The target is MreB, a bacterial relative of actin that helps rod-shaped cells keep their form. The sequence used here comes from Alteromonadales and may represent only part of the protein.

Target sequence: MLKWIQKKFAPVLYVQIWEDKLKVTDIKTKQTYEDVPLLALQSTKSGKKVIAAIGKEANELTSPDIQVINPFSHPRLLFSDFHVGEKILQHAFSTFYKGKFLKLTPKTVIHPMEKTEGGLL

The site combines a helix running from about Phe79 to Phe93, strand residues such as Ile17 and Ile110, and the surrounding loops. The binder is a 70-residue miniprotein.

Starting design: DLELDRFVDASKEFIRKNGKTREEQYKYVRGTIEGIKRIIRERGLDPNDKEYRKKFLYYYIKLILFMISN

Co-folded model of the target and the binder:
Amino acid sequence: MLKWIQKKFAPVLYVQIWEDKLKVTDIKTKQTYEDVPLLALQSTKSGKKVIAAIGKEANELTSPDIQVINPFSHPRLLFSDFHVGEKILQHAFSTFYKGKFLKLTPKTVIHPMEKTEGGLL
Amino acid sequence: DLELDRFVDASKEFIRKNGKTREEQYKYVRGTIEGIKRIIRERGLDPNDKEYRKKFLYYYIKLILFMISN
């Protein structure tokens, strides 16, 4: 029963990934998230790290306490920053559920793009 | 790529049965990619070739999205 509801009403998100850009499009509504795949981690006094910014706002933070990470820029780095990639994708997807009463698991289509000059994805 | 999507689906099933923590799930995904790289090297091919890197990124993102949903 839930499979019918899930299939009919779940959003379909088209995910395009460049080295320096993440674009997520709901193909039904054409709503789009587009930003740089950056996450800024700020070290606290206790040594715990917290997320200070995601996206282009992460580039605006300059402090010795802050580390800015792009988990998609190099495949080898992905493995050391797996949680960062998760947080960036969760953030992008959350923008499609604002004001929604029912959150359905989206169907996703992933397209690593070759257009970025680095071409290393 | 039908073969890559089959592999993604098999990995999802493995994680459903065996991945009790998010850390175990991440170790599985990382270990799978490294295992595939080793096989590519054994065949005399370059695992850093951009077409393989695209497939690794596809696999990685698909599994992250699965883990977020579950």
């Amino acid at each position: 029963m839930l499979k019918w509801i899930q299939k009919k009403f779940a959003p379909v998100l088209y995910v395009q990934i460049w080295e320096d850009k993440l674009k997520v499009t709901d193909i039904k509504t054409k709503q789009t998230y587009e930003d740089v795949p950056l996450l800024a981690l700020q070290s606290t006094k206790s040594g715990k790290k917290v997320i200070a910014a995601i996206g282009k706002e992460a580039n605006e933070l300059t402090s010795p306490d802050i580390q800015v990470i792009n988990p998609f820029s190099h495949p080898r780095l992905l493995f050391s920053d797996f949680h960062v990639g998760e947080k960036i994708l969760q953030h992008a997807f959350s923008t499609f559920y604002k004001g929604k009463f029912l959150k359905l698991t989206p169907k996703t289509v992933i397209h690593p793009m070759e257009k970025t000059e680095g071409g290393l994805l | 790529d039908l073969e890559l999507d089959r592999f993604v689906d098999a990995s999802k099933e493995f994680i459903r049965k065996n991945g009790k923590t998010r850390e175990e799930q991440y170790k599985y995904v990382r270990g799978t990619i490294e295992g595939i790289k080793r096989i590519i090297r054994e065949r005399g091919l370059d695992p850093n070739d951009k077409e393989y890197r695209k497939k690794f990124l596809y696999y990685y993102i698909k599994l992250i999205l699965f883990m977020i949903s579950n």

All structures and effects on binding described here are computed, and none has been tested in an experiment. Each trial mutates the baseline, meaning the best binder so far, and is compared with it.

## Trial 1: Lys50Glu + Leu65Met

Both positions lie in the binder's third helix, and their contacts are unknown because the starting design has no reliable pose. Predicted affinity is essentially unchanged. The variant cannot be placed confidently either, so the baseline stays.

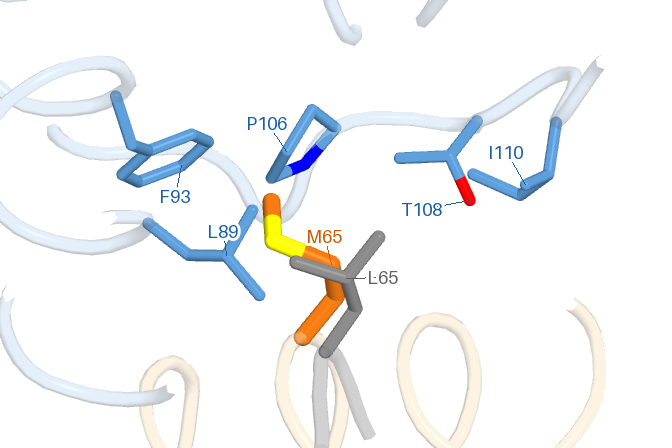
Leu65Met near target Leu89, Phe93 and Ile110, with the old side chain gray, the new one orange and target residues blue. Only one of the repeated predictions is pictured each time, with dashes for its possible hydrogen bonds; the text goes by what most predictions agree on, which may be fewer bonds.

## Trial 2: Lys50Arg + Arg53Trp

These residues sit a turn apart on the third helix, still without defined partners. The pair is expected to enhance affinity and becomes the baseline. Arg50 forms a salt bridge with target Glu19 and rests against Lys115, while Trp53 packs on Glu19 and Pro75. A charge pair beside a broad ring plausibly anchors the binder on these loops.

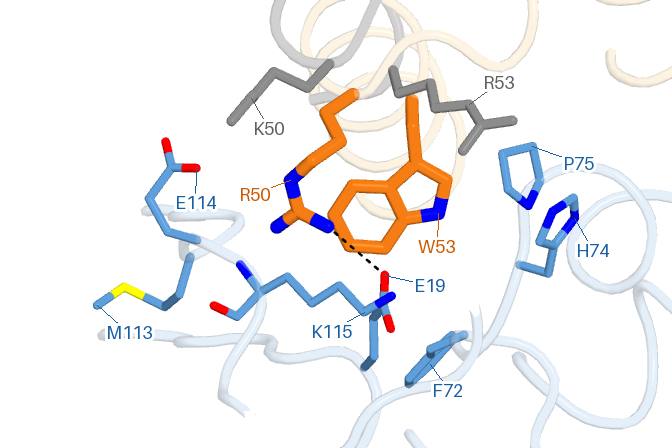
Arg53Trp and Lys50Arg with target Glu19, Pro75 and Lys115.

## Trial 3: Tyr60Trp + Ser69Phe

Binder Tyr60 packs on target Leu78 and Phe82 and hydrogen-bonds to the latter's backbone, while Ser69 only grazes Thr105. The variant comes out ahead in the prediction, and both mutations are kept. Trp60 spans target Pro71, Phe72, Leu77, Asp81 and Phe82, and Phe69 reaches Phe93, Thr105 and Pro106. The added nonpolar burial probably outweighs the losses, which include binder Arg22's salt bridge to target Glu86.

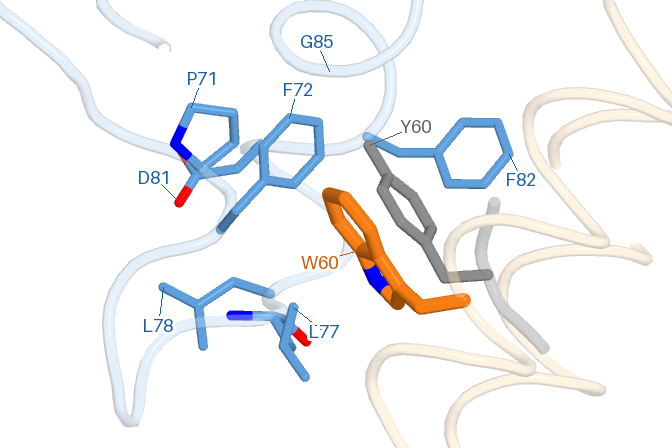
Tyr60Trp among target Pro71, Phe72, Leu77, Asp81 and Phe82.

## Trial 4: Phe56Ala + Phe69Tyr

Binder Phe56 leans on target Leu77, and Phe69 covers Phe93, Thr105 and Pro106. This combination is expected to reduce affinity sharply and is dropped. No dependable pose remains. Alanine removes a large nonpolar group and tyrosine brings a hydroxyl to a largely nonpolar patch, so either could be responsible.

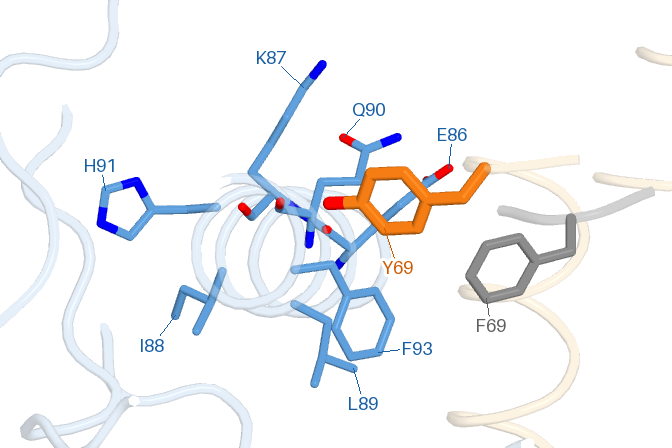
Phe69Tyr, overlaid on the earlier pose, near target Leu89, Gln90 and Phe93.

## Trial 5: Trp53Gln + Tyr58Lys

Binder Trp53 now touches target Glu19, Phe72 through Pro75, and Leu77, while Tyr58 lies on Ile110 and Pro112. The prediction is about level, leaving the baseline in place. Gln53 keeps only Pro75, but Lys58 retains both partners, presumably through its hydrocarbon stem. Binder Arg50 loses its salt bridge as Arg22 regains one to target Glu86, which may partly compensate.

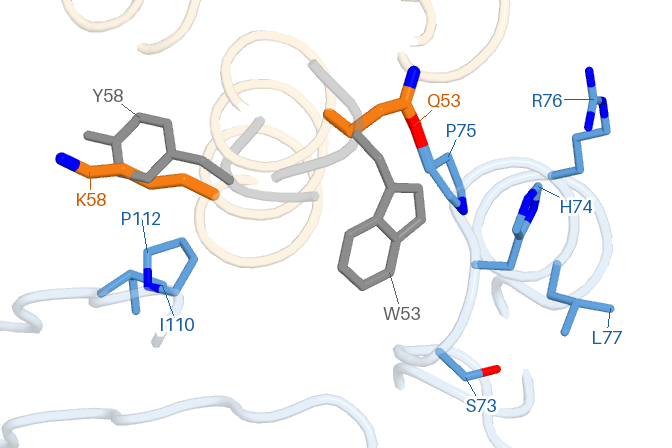
Trp53Gln and Tyr58Lys with target Pro75, Ile110 and Pro112.

## Trial 6: Val29Leu + Leu63Tyr

Val29, in the binder's second helix, and Leu63, in its third, both press on target Phe82. Little change in affinity is expected, and neither mutation is kept. Both new residues still meet Phe82, and Leu29 adds Phe79, though binder Trp53 loses target Pro75. The extra bulk seems to fit without adding much.

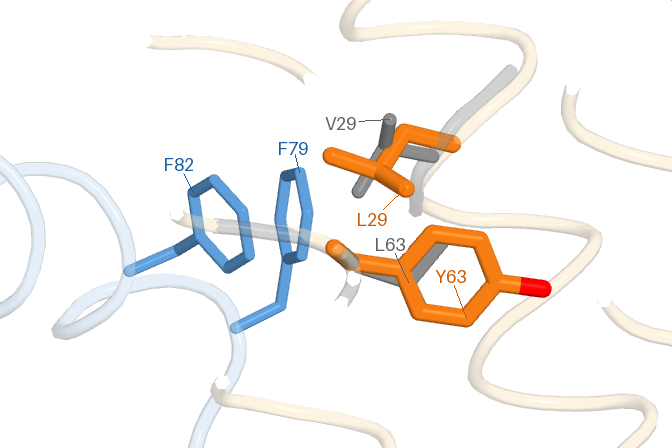
Val29Leu and Leu63Tyr beside target Phe79 and Phe82.

## Trial 7: Phe56Asn + Leu63Lys

Binder Phe56 and Leu63 cover target Leu77 and Phe82, respectively. The variant falls far behind in the prediction and is discarded. It has no reliable pose, likely because polar or charged groups are costly to bury against these greasy partners.

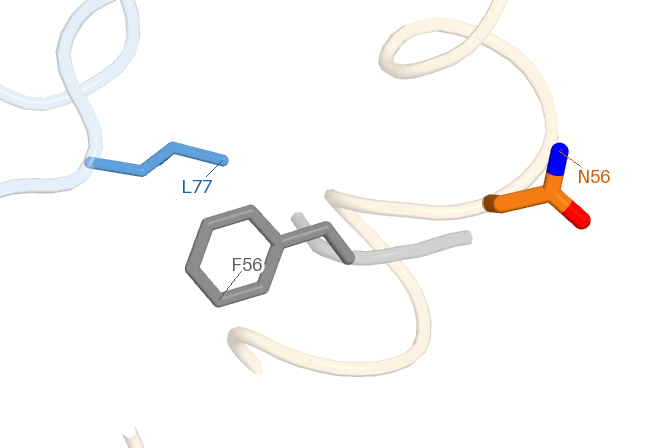
Phe56Asn, overlaid on the earlier pose, beside target Leu77.

## Trial 8: Leu63Trp + Ile64Phe

Binder Leu63 contacts target Phe82, and Ile64 sits against the target helix at Phe82, Gly85, Glu86 and Leu89. A large drop in affinity is predicted, so the baseline stands. Phe64 keeps the same partners, while Trp63 hardly reaches Phe82. The contacts explain little, although two larger rings may crowd the helices where glycine allows a close approach.

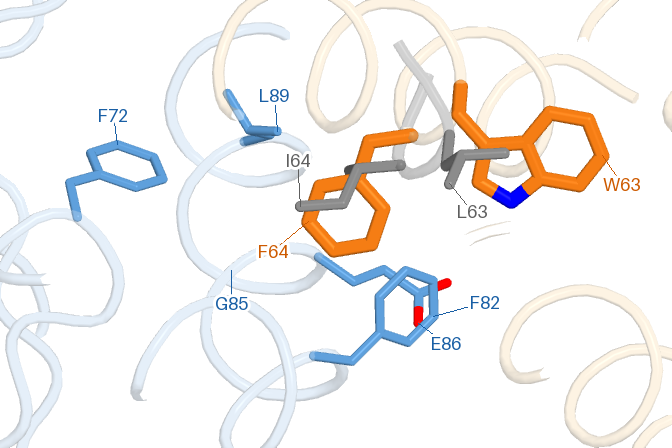
Ile64Phe and Leu63Trp with target Phe82, Gly85, Glu86 and Leu89.

## Trial 9: Arg22Leu + Leu63Tyr

Arg22, in the binder's second helix, only brushes target Glu86 in this baseline, and Leu63 rests on Phe82. The pair comes out far behind in the prediction and is rejected. The pose becomes uncertain. Tyr63 was tolerated in trial 6, albeit alongside Leu29, so suspicion falls on removing the positive charge near Glu86.

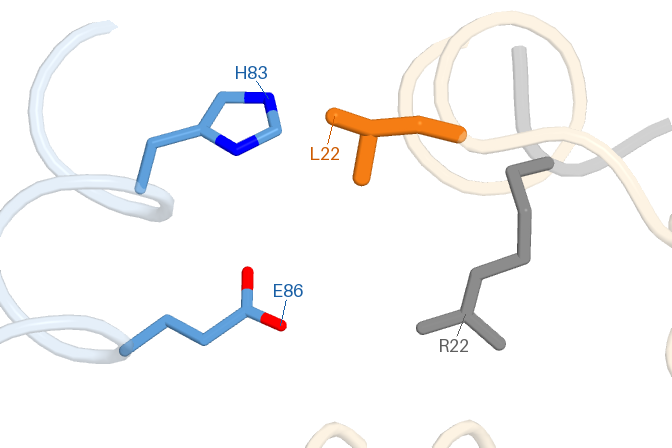
Arg22Leu, overlaid on the earlier pose, near target His83 and Glu86.

## Trial 10: Tyr26Phe + Trp53Gln

Tyr26, in the binder's second helix, packs on target Phe82, His83 and Glu86 and hydrogen-bonds to Glu86. Trp53 covers Glu19 and the loop around Pro75. These mutations are expected to reduce affinity and are not kept. The binder shifts: Phe26 touches only Glu86, and Gln53 hydrogen-bonds to the backbone of target Arg76 and Leu78. Since Gln53 was tolerated in trial 5, the missing hydroxyl is a likely contributor.

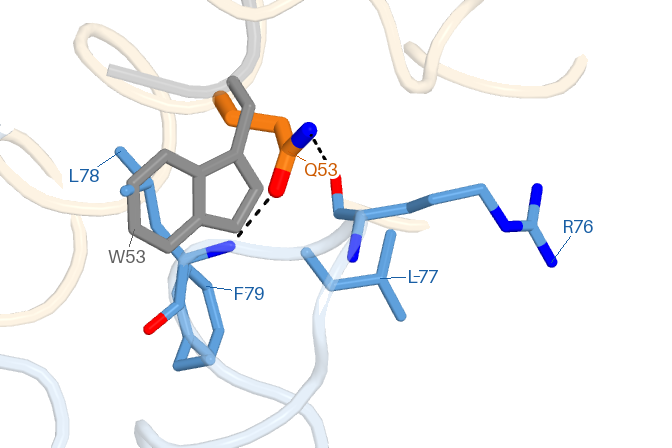
Trp53Gln with target Arg76, Leu77 and Leu78, the old binder overlaid on the new pose.

## Trial 11: Phe56Tyr + Ile61Val

Binder Phe56 lies on target Leu77, and Ile61 meets Ile17, Leu89 and Ile110. This variant comes out ahead in the prediction and becomes the baseline. Tyr56 only skims target Pro75 and Arg76, while Val61 keeps Ile17 and Ile110. The thinner contacts do not explain the gain, though a smaller residue at 61 might let the helix seat better.

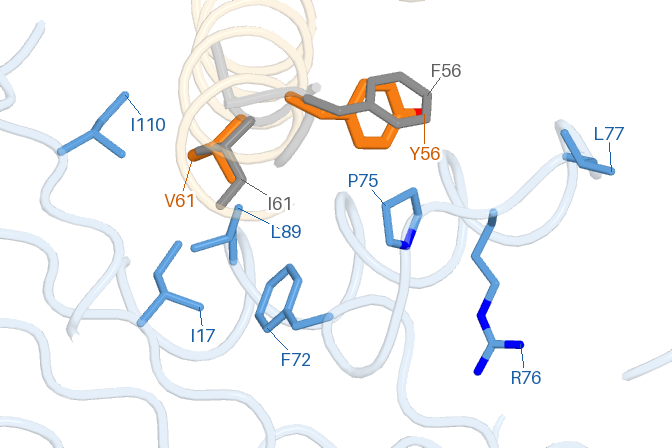
Ile61Val and Phe56Tyr with target Ile17, Pro75, Arg76 and Ile110.

## Trial 12: Pro47Ser + Ile64Tyr

Pro47, in a binder loop, just reaches target His74, while Ile64 nestles by Phe82, Gly85, Glu86 and Leu89. Affinity is expected to fall steeply, and the baseline holds. No convincing pose is found. As in trial 8, a ring at 64 may be too bulky, but losing proline could also loosen the loop.

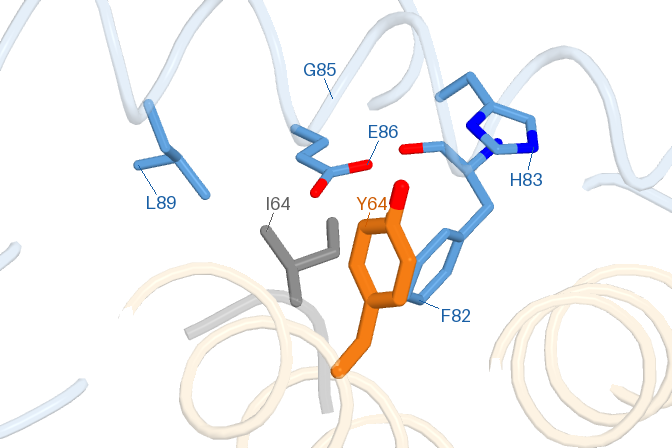
Ile64Tyr, overlaid on the earlier pose, near target Phe82, Gly85 and Leu89.

## Trial 13: Arg50Lys + Trp53Arg

Binder Arg50 pairs with target Glu19 and hydrogen-bonds to the Met113 backbone. Trp53 packs on Trp18, Glu19 and Pro75 and bonds to the Phe72 backbone. Restoring the starting residues puts the design behind in the prediction, so the reversal is dropped. The pose shifts, and neither replacement holds a steady contact. Positive charge alone seems insufficient here.

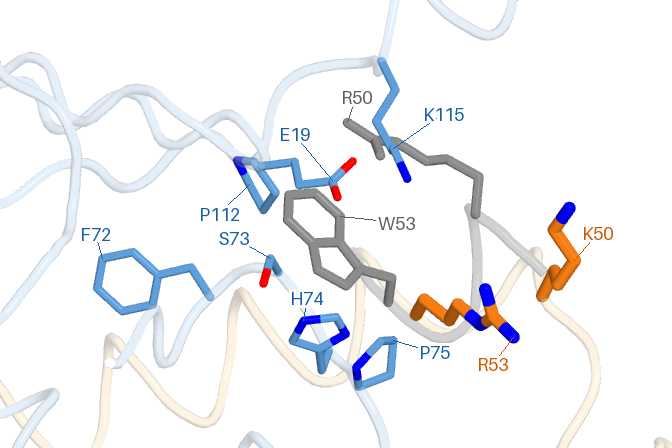
Trp53Arg and Arg50Lys near target Glu19, Phe72, Pro75 and Lys115.

## Trial 14: Tyr26Leu + Lys62Arg

Binder Tyr26 lies on target Phe82 and His83 and hydrogen-bonds to Glu86, while Lys62 touches Ile110. The pair is expected to reduce affinity greatly and is set aside. The binder can no longer be placed with confidence. Lysine to arginine is conservative, making the loss of Tyr26's ring and hydroxyl the likelier cause.

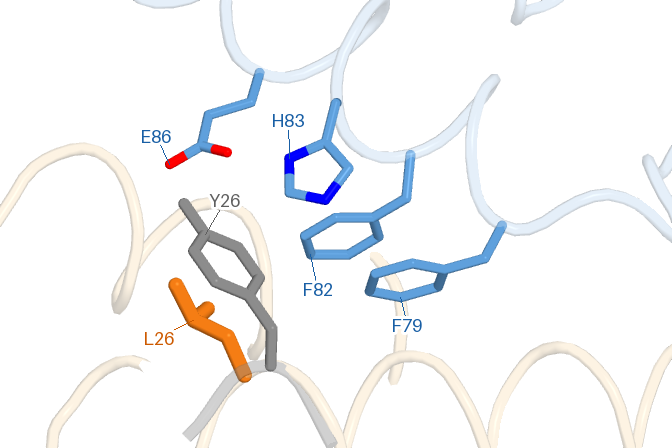
Tyr26Leu, overlaid on the earlier pose, near target Phe82, His83 and Glu86.

## Trial 15: Ile33Asp + Lys54Ala

Ile33, in the binder's second helix, contacts target Phe79 and Phe82. Lys54 packs on Pro112 and forms a salt bridge with Glu114. The prediction hardly moves, and neither does the baseline. Asp33 still touches Phe79, and Ala54 touches Glu114. Binder Glu51 no longer sits near the like-charged Glu114, and Val61 gains target Leu89, perhaps offsetting the losses.

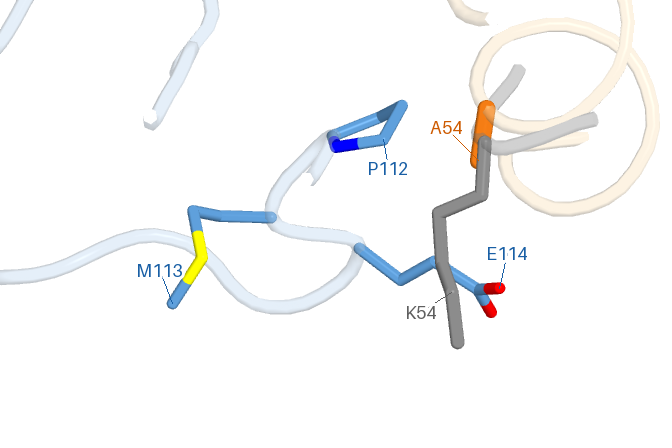
Lys54Ala beside target Pro112, Met113 and Glu114.

## Trial 16: Trp60Leu + Lys62Phe

Binder Trp60 sits among target Pro71, Phe72, Asp81 and Phe82, and Lys62 rests on Ile110. The variant comes out behind in the prediction and is not adopted. Phe62 keeps Ile110, but Leu60 trades all its partners for target Phe79. Leucine is probably too small to fill the space.

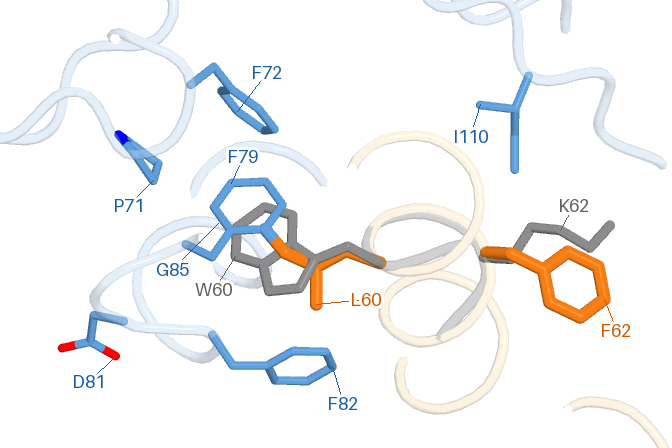
Trp60Leu and Lys62Phe with target Phe72, Phe79, Phe82 and Ile110.

## Trial 17: Lys37Trp + Pro47Thr

Binder Lys37, in the second helix, and loop residue Pro47 make glancing contact with target Arg76 and His74, respectively. The mutations are expected to reduce affinity, so both are left out. Trp37 packs on Arg76, and Thr47 grazes Pro75. These contacts do not account for the decline, which may reflect a more flexible binder loop.

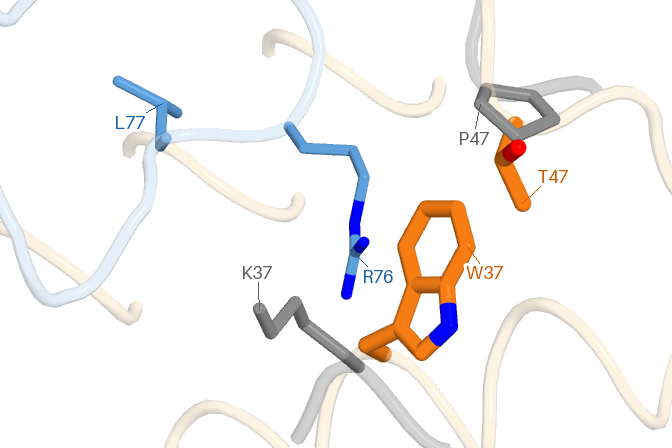
Lys37Trp and Pro47Thr near target Arg76 and Leu77.

## Trial 18: Tyr56Leu + Trp60Tyr

Binder Tyr56 lightly touches target Pro75 and Arg76, while Trp60 meets Pro71, Phe72, Asp81 and Phe82. Predicted affinity is about the same, and the baseline is retained. Leu56 packs on target Leu77. Tyr60 contacts Phe72, Leu77 and Phe82 and hydrogen-bonds to the backbone of Leu78 and Phe82, which may make up for its smaller ring.

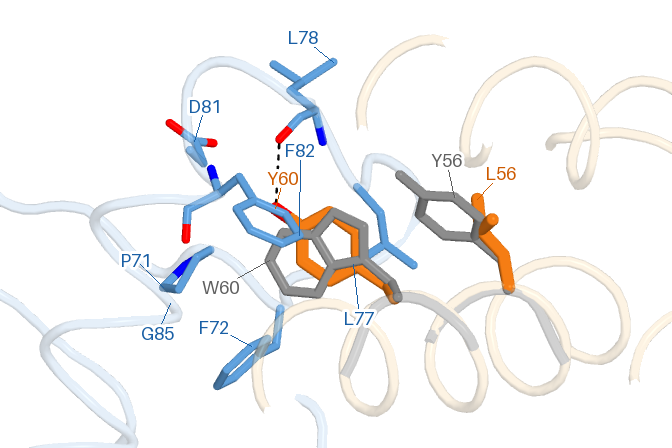
Trp60Tyr and Tyr56Leu with target Phe72, Leu77, Leu78 and Phe82.

## What this target wants from a binder

The best design is that of trial 11, carrying Lys50Arg + Arg53Trp + Phe56Tyr + Tyr60Trp + Ile61Val + Ser69Phe. It comes out far ahead of the start in the prediction, with a confidently modeled interface.

Final design: DLELDRFVDASKEFIRKNGKTREEQYKYVRGTIEGIKRIIRERGLDPNDREYWKKYLYYWVKLILFMIFN

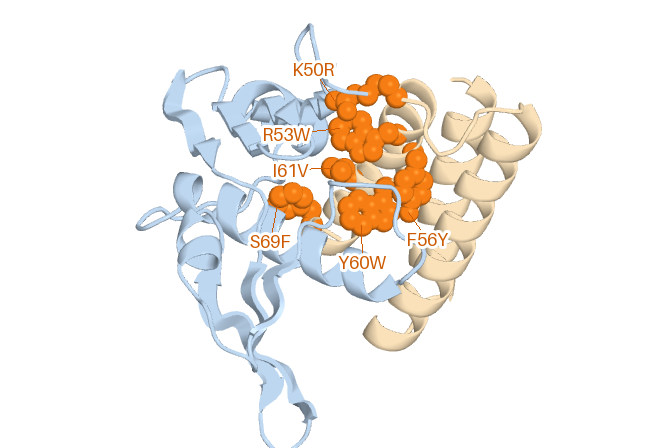
The final complex, with the target pale blue, the binder pale orange and side chains that differ from the start as orange spheres.

The predictions favor a long binder helix with a nonpolar face. Trp60 lies by target Phe72 and Phe82, while Leu57, Val61 and Leu65 cover the strands around target Ile17 and Ile110. Ile64 and Ile68 follow the target helix, and Phe69 meets target Phe93. Position 60 appears to need an aromatic ring, 64 a compact aliphatic side chain, and 56 and 63 substantial nonpolar character.

Polar contacts flank this core. Binder Arg50 and Trp53 together engage target Glu19 and the neighboring loops, although glutamine at 53 was tolerated in one pairing. On the second helix, Tyr26 hydrogen-bonds to target Glu86, and Arg22 forms a salt bridge with it in the final model. Binder positions 33, 54 and 58 look more forgiving.

Because mutations came in pairs, individual blame remains an inference. Even so, the predictions argue against rings at binder position 64, alanine or asparagine at 56, lysine or tryptophan at 63, leucine at 60, and giving up Arg22, Tyr26 or Pro47.